Student: The target is a barstar family protein from Gammaproteobacteria: MNKYTIDCVDFETELDFWNGYLAIVEPDGSEFFGKNLDAFWDALSAGGPGYPGDESSVIEVVNTETIRRFRDGNFYRALIKVAEDLNSEPFSSVRLVIR

The starting antibody Fv, VH and VL, is: VH: EVQLQESGPSLVKPSQTLSLTCSVTGDSSRKVVWSWIRKFPGNKLEYMGYIFYSGDTYYHPSLKSRISITRDTSKNQYYLQLNSVTTEDTATYYCASGPLEVWGAGTTVTVSS VL: DIVLTQSPATLSVTPGDSVSLSCRASQSVRKMLHWYQQKSHESPRLLIKYANTLVSGIPSRFSGSGSGTDFTLSINSVETEDFGMYFCQQAYNNVRTFGGGTKLEIK

This is the structural model for those sequences.
Amino acid sequence: MNKYTIDCVDFETELDFWNGYLAIVEPDGSEFFGKNLDAFWDALSAGGPGYPGDESSVIEVVNTETIRRFRDGNFYRALIKVAEDLNSEPFSSVRLVIR
Amino acid sequence: EVQLQESGPSLVKPSQTLSLTCSVTGDSSRKVVWSWIRKFPGNKLEYMGYIFYSGDTYYHPSLKSRISITRDTSKNQYYLQLNSVTTEDTATYYCASGPLEVWGAGTTVTVSS
Amino acid sequence: DIVLTQSPATLSVTPGDSVSLSCRASQSVRKMLHWYQQKSHESPRLLIKYANTLVSGIPSRFSGSGSGTDFTLSINSVETEDFGMYFCQQAYNNVRTFGGGTKLEIK
């Protein structure tokens, strides 16, 4: 079980969020990761580029006040939806926790 | 564009409280986090702490007993208060926005009798 | 606290030289390592984020590399405006420590 913490305190742009994910998780296929919510879902749910690896993972996202401003709140809402969908998947090896 | 300017006393006596103001001008509507950093003689940098626009704070553990970071959103100002200063608090003090991407010009504070 | 050790403390070079500055962390910070430049009488300027991501507006002669505990800032063909202090800073945990700095000076 791998545990990763993505601390959003330093994030000013969506690109910061994606680069922070890549920097802390260091996943396989980072160079092909699309750096968007669809690519993130694909990576975490189906093992596409950016996948955390074969070992089970918990990804915790903290200090999210910064990212709540992206897309007038729609980025954060979409991230919550990704987390809910992952946590409801019967075969998911990845848990996403948004605080 | 966001611009930051520190202001406050340049000389403070030991045991007193150091109070600094960070004044923010320009479009700060996308900035959520405001930080204080200091640079000691000898070029050592210390991240002192930050405040969210919401008012929530974080303080470096070594300063937690003496530091207070506050804000007045109606004046677009952020404040540093450091109690019980010693000569070891002599430094250049910076405020920064979006942790460490936009910095003020800095203000040098000397702690001396 | 995660201690960042920068070396060398001072690096004397001629404009046009290519240089590498080292930052070593006391424990793994993954790629959560940022680089700053501070020229005399100026505030710090962010150069590199996440070990190797060049900040917009920073010249391409700057690059970063490394992961875990060993990191390098490279300047290809140093220019006269590049002289000053260089700091690394970890963002792996809340303490947000800085390295002691490397002074880049004209030979």
């Amino acid at each position: 079980m791998n545990k990763y913490t993505i601390d959003c305190v330093d994030f000013e742009t969506e690109l910061d969020f994606w680069n922070g994910y890549l920097a802390i998780v260091e996943p396989d296929g980072s160079e092909f990761f699309g750096k968007n919510l669809d690519a993130f879902w694909d990576a975490l749910s189906a093992g596409g580029p950016g996948y955390p690896g074969d070992e089970s993972s918990v990804i915790e996202v903290v200090n999210t006040e910064t990212i709540r401003r992206f897309r007038d709140g729609n980025f954060y809402r979409a991230l919550i939806k990704v987390a809910e969908d992952l946590n409801s998947e019967p075969f998911s090896s990845v848990r996403l926790v948004i605080r | 564009e966001v611009q930051l300017q520190e202001s406050g006393p340049s000389l403070v006596k030991p045991s007193q409280t150091l109070s600094l103001t960070c004044s923010v001008t320009g479009d700060s509507s996308r900035k959520v986090v405001w930080s204080w950093i200091r640079k000691f003689p000898g070029n050592k940098l210390e991240y002192m702490g930050y405040i969210f626009y919401s008012g929530d704070t974080y303080y470096h553990p070594s300063l937690k007993s003496r530091i207070s970071i506050t804000r007045d959103t109606s004046k677009n100002q952020y404040y540093l208060q450091l109690n019980s200063v010693t000569t070891e608090d002599t430094a250049t003090y910076y405020c920064a926005s979006g942790p460490l991407e936009v910095w003020g010009a800095g203000t040098t504070v000397t702690v001396s009798s | 606290d995660i201690v960042l050790t920068q070396s060398p403390a001072t690096l004397s070079v001629t404009p046009g030289d290519s240089v590498s500055l080292s930052c070593r962390a006391s424990q793994s910070v993954r790629k959560m390592l940022h680089w700053y430049q501070q020229k005399s009488h100026e505030s710090p300027r962010l150069l590199i984020k996440y070990a190797n991501t060049l900040v917009s507006g920073i010249p391409s002669r700057f690059s970063g590399s490394g992961s875990g505990t060993d990191f390098t800032l490279s300047i290809n063909s140093v220019e006269t405006e590049d002289f000053g202090m260089y700091f690394c800073q970890q963002a792996y945990n809340n303490v947000r420590t800085f390295g002691g700095g490397t002074k880049l000076e004209i030979k």

Tutor: Every structure and outcome here is computed, not measured.

Student: Numbering each chain sequentially, what does lysine in place of VL Arg30 do?

Tutor: It ranks far lower. In CDR-L1, arginine hydrogen-bonds to the backbone of target Ile24 and Val25 and forms a salt bridge with Glu26. Lysine keeps the charge but yields no reliable pose, perhaps because it lacks arginine's reach and branched array of donors.

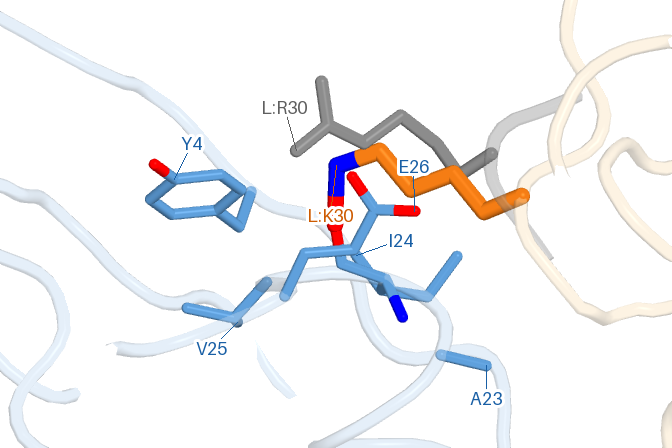
Lysine (orange) replaces VL Arg30 (gray) beside target Ala23 to Glu26 (blue). In every panel, a dashed line is a polar contact in that particular model; the discussion ignores those that don't recur across predictions.

Student: And that change together with tyrosine in place of VH Lys31?

Tutor: The pair falls far behind, with no trustworthy pose. Tyrosine cannot reproduce Lys31's salt bridge to target Glu12, but the VL change is damaging alone, so tyrosine's share is unknown.

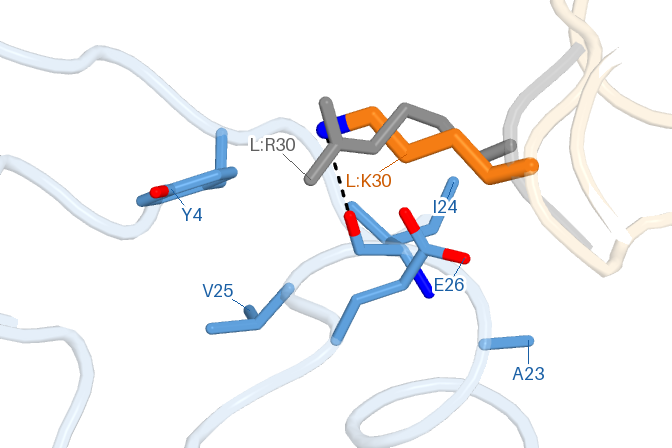
Lysine replaces VL Arg30 near target Ile24, Val25 and Glu26.

Student: What about arginine in place of VH Tyr50, with tyrosine in place of VL Lys31?

Tutor: The calculation strongly disfavors them. Tyr50 rests against target Val9, while Lys31 touches Ala23 and Glu26 and shares a backbone hydrogen bond with Ala23. The variant's placement is uncertain, and either change could be responsible.

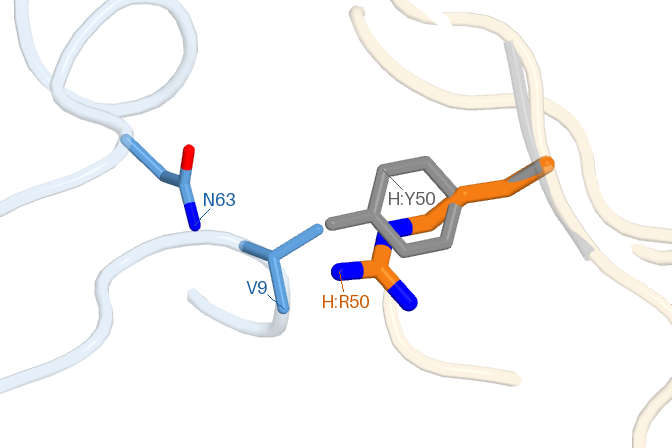
Arginine replaces VH Tyr50 near target Val9 and Asn63, overlaid on the parent's pose.

Student: Glycine in place of VH Ser97, and alanine in place of VH Gly98?

Tutor: That ranks far lower, without a dependable pose. Ser97 has no consistent target contact and Gly98 only grazes Glu12, so contacts explain little. Moving the glycine may reshape CDR-H3. The starting design remains the parent.

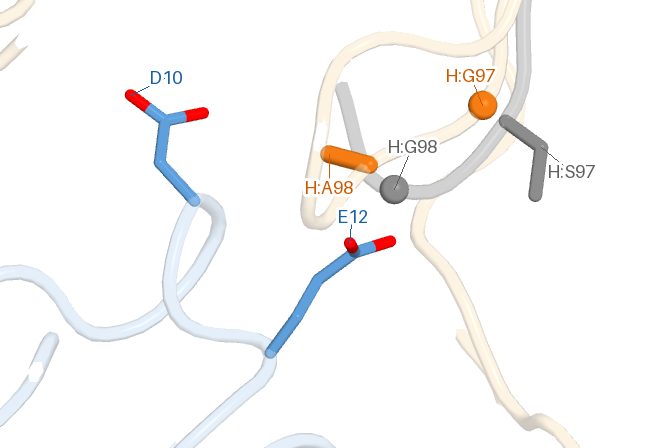
Glycine and alanine replace VH Ser97 and Gly98 near target Asp10 and Glu12, overlaid on the parent's pose.

Student: Isoleucine in place of VL Thr53?

Tutor: It comes out ahead in the prediction and becomes the parent. Both CDR-L2 side chains merely brush target Asn19, and VL Arg30 stops packing against Glu26, so the contacts do not account for the gain.

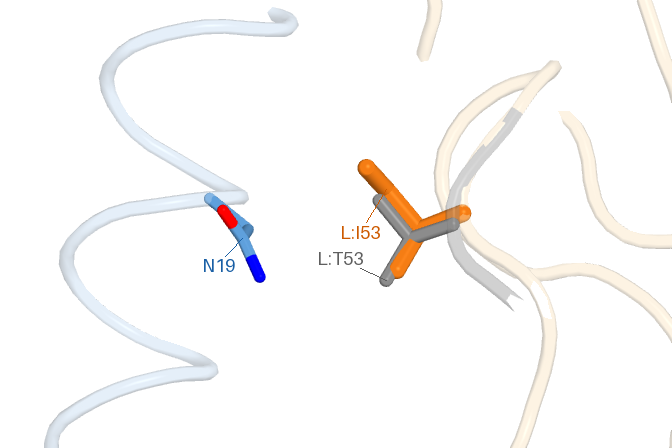
Isoleucine replaces VL Thr53 beside target Asn19.

Student: How does leucine fare in place of VL Arg30?

Tutor: It is predicted to impair binding. Leucine still lies against target Ile24, but cannot supply the hydrogen bonds or salt bridge. Backbone hydrogen bonds from VL Lys31 to Ala23 and VH Ser54 to Glu65 also vanish, suggesting that arginine steadies the wider interface.

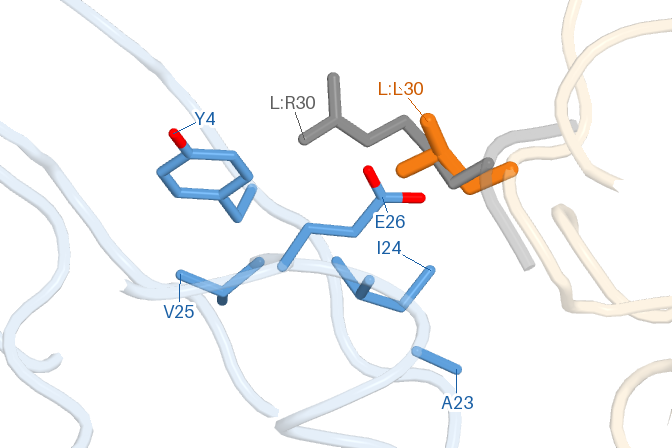
Leucine replaces VL Arg30 near target Ala23 to Glu26.

Student: And lysine in place of VL Arg30, now with Ile53 present?

Tutor: It ranks far below the parent, again with no reliable pose. Charge alone apparently cannot replace arginine's hold on target Ile24, Val25 and Glu26. Why lysine fares worse than leucine is unexplained.

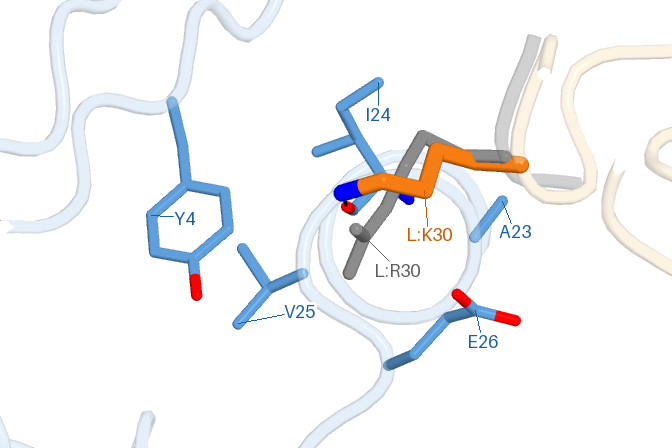
Lysine replaces VL Arg30 alongside target Ile24, Val25 and Glu26.

Student: Serine in place of VH Glu101, with valine in place of VL Met32?

Tutor: The calculation strongly favors this pair, and both carry forward. Glu101 holds a negative charge near target Glu12, whereas neutral serine just skims it. Valine keeps methionine's contacts with helical Ala23 and Ile24. Relief of repulsion is plausible, though neither change is isolated.

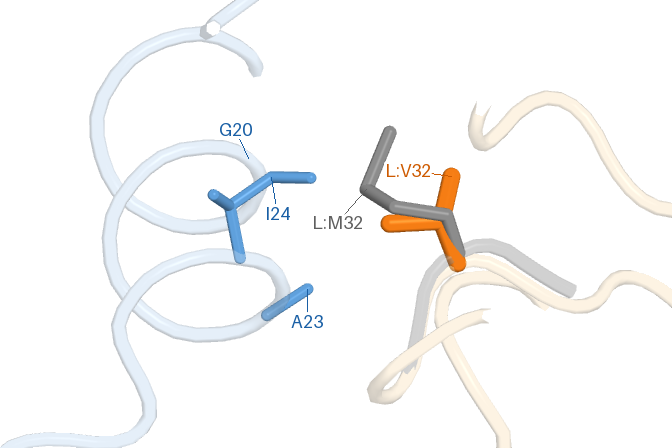
Valine replaces VL Met32 near target Gly20, Ala23 and Ile24.

Student: Glutamate in place of VH Lys31?

Tutor: It ranks lower. In CDR-H1, a salt bridge and packing with target Glu12 give way to two neighboring negative charges, which probably repel.

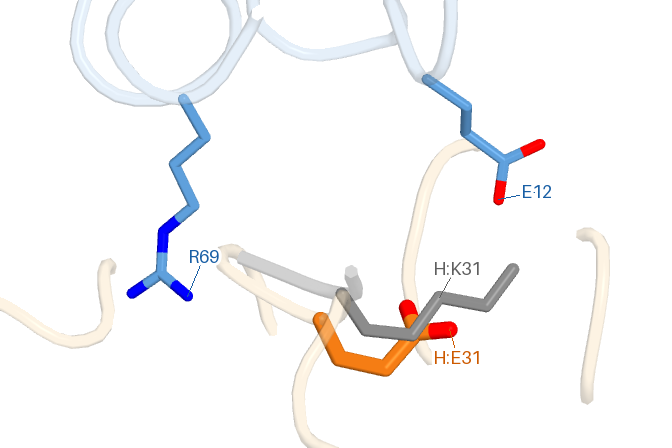
Glutamate replaces VH Lys31 near target Glu12 and Arg69.

Student: What about arginine in place of VH Asp56, plus glycine in place of VH Pro99?

Tutor: Together they are predicted to improve binding, giving a new parent. Asp56 sits near the like-charged target Glu65; arginine forms a salt bridge there and hydrogen-bonds to Asn63. Glycine trades proline's packing against Asp10 and Glu12 for a backbone hydrogen bond to Glu12, using an amide hydrogen that proline lacks. VH Ser97 also bonds to Glu12, while VH Ser54 releases Glu65. Either change, or both, may drive the gain.

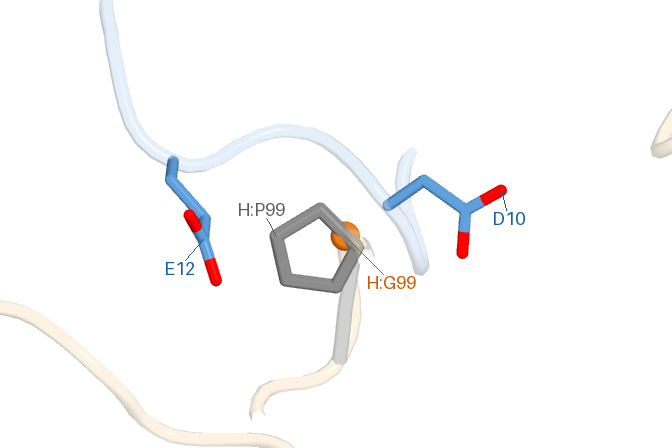
Glycine replaces VH Pro99 near target Asp10 and Glu12.

Student: Glutamate in place of VL Tyr50?

Tutor: It comes out far behind, with no credible pose. Tyrosine covers target Asn19, Gly20 and Ala23, a helical patch whose small residues probably suit a flat ring better than a carboxylate.

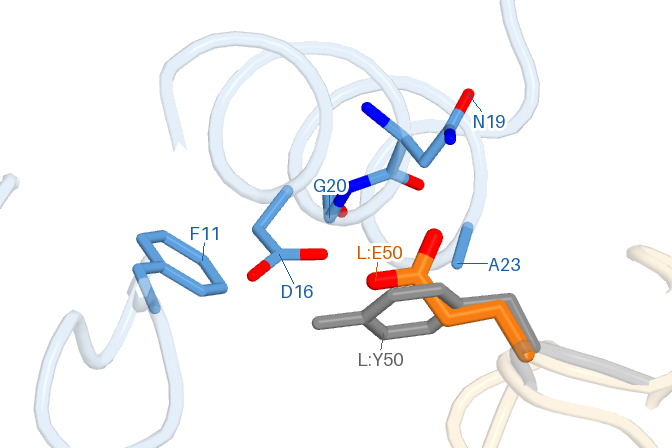
Glutamate replaces VL Tyr50 near target Asn19, Gly20 and Ala23, overlaid on the parent's pose.

Student: Threonine in place of VH Ser101?

Tutor: It ranks about level, so serine stays. In this parent serine hydrogen-bonds to target Glu12, and threonine does likewise while adding some packing. VH Lys31 and Gly99 gain contacts too, to no evident benefit. Either small hydroxyl residue seems adequate.

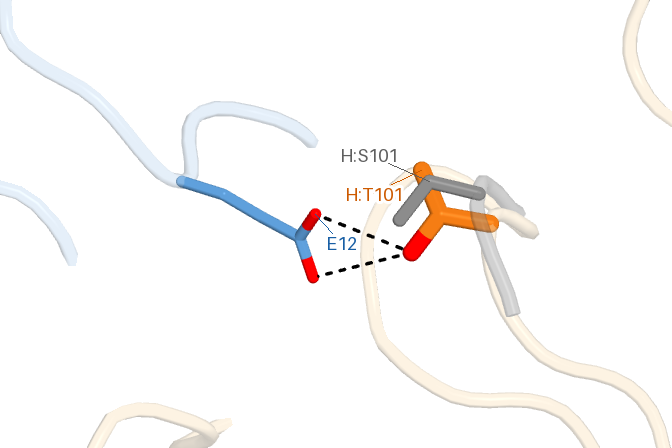
Threonine replaces VH Ser101 beside target Glu12.

Student: Lysine in place of VH Tyr53?

Tutor: The calculation disfavors it. This CDR-H2 tyrosine only lightly touches target Arg69, but lysine brings a positive charge near that arginine, probably causing repulsion.

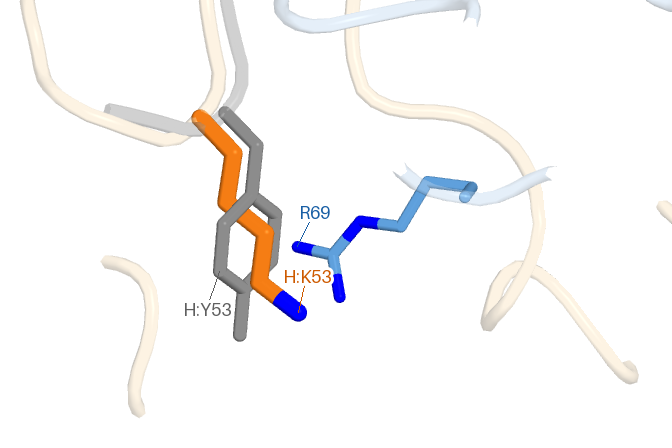
Lysine replaces VH Tyr53 near target Arg69.

Student: Leucine in place of VH Tyr50, with arginine in place of VH Ser97?

Tutor: They rank far lower. Leucine scarcely reaches target Val9, which tyrosine packs against. Arginine turns serine's hydrogen bond with Glu12 into a salt bridge, but VH Lys31 loses its own bridge there. VH Phe52 gains packing, while VH Ser29 lets go of Arg69 and VH Val32 of Thr66. Arginine may crowd the site, though the blame cannot be divided.

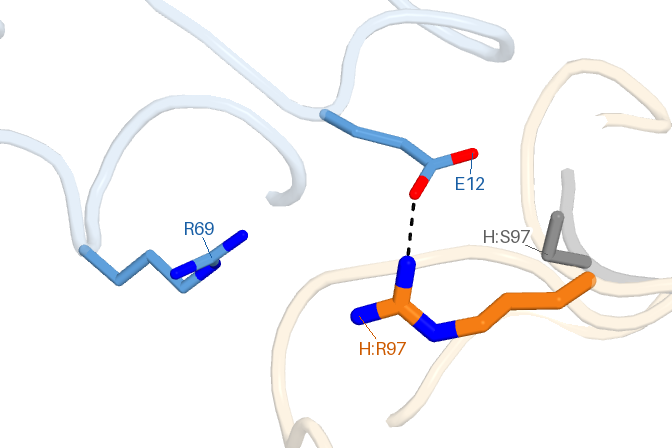
Arginine replaces VH Ser97 near target Glu12 and Arg69.

Student: Asparagine in place of VH Phe52, with leucine in place of VL Arg30?

Tutor: This step is predicted to impair binding severely, leaving no reliable pose. It removes a ring lying against target Asn63 and Glu65, along with arginine's polar bonds. Leucine alone hurts an earlier parent less, so asparagine may add to the loss.

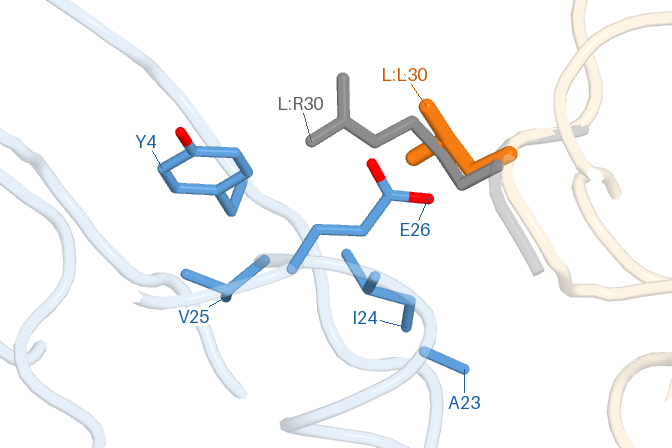
Leucine replaces VL Arg30 beside target Ile24, Val25 and Glu26.

Student: Which design is best overall?

Tutor: The one carrying VH Arg56, Gly99 and Ser101 with VL Val32 and Ile53. It ranks far above the start, with a confidently predicted interface: VH: EVQLQESGPSLVKPSQTLSLTCSVTGDSSRKVVWSWIRKFPGNKLEYMGYIFYSGRTYYHPSLKSRISITRDTSKNQYYLQLNSVTTEDTATYYCASGGLSVWGAGTTVTVSS VL: DIVLTQSPATLSVTPGDSVSLSCRASQSVRKVLHWYQQKSHESPRLLIKYANILVSGIPSRFSGSGSGTDFTLSINSVETEDFGMYFCQQAYNNVRTFGGGTKLEIK

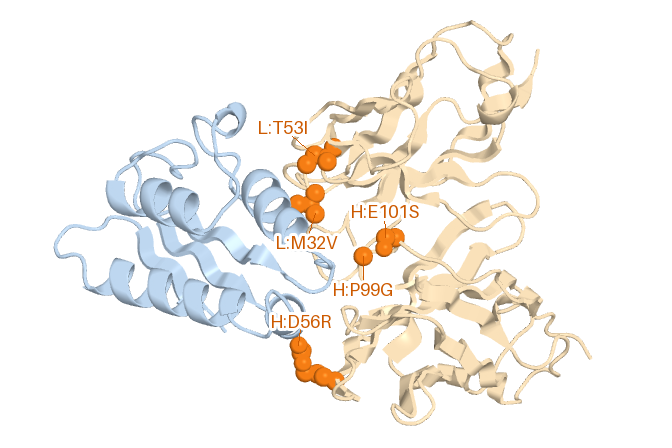
The final complex shows the target in pale blue, the binder in pale orange and changed side chains as orange spheres.

Student: So what does this target want from a binder?

Tutor: The predictions favor positive or hydrogen-bonding partners for its acidic residues. VL position 30 wants arginine for target Glu26 and the adjacent backbone. Target Glu12 suits VH Lys31 plus small donors at VH 97, 99 and 101. VH Arg56 meets Glu65, though its evidence comes from a paired change. VL Lys49 bridges to Asp16, and VL Arg96 to Asp7 and Asp10, both untested.

For packing, the favored design keeps VL Tyr50, Val32 and Ile53 along the target helix from Asn19 to Ile24, VH Tyr50 on Val9, and VH Phe52 on Asn63 and Glu65. The predictions argue against acids near Glu12 or at VL 50, lysine near Arg69, and lysine or leucine in place of VL Arg30.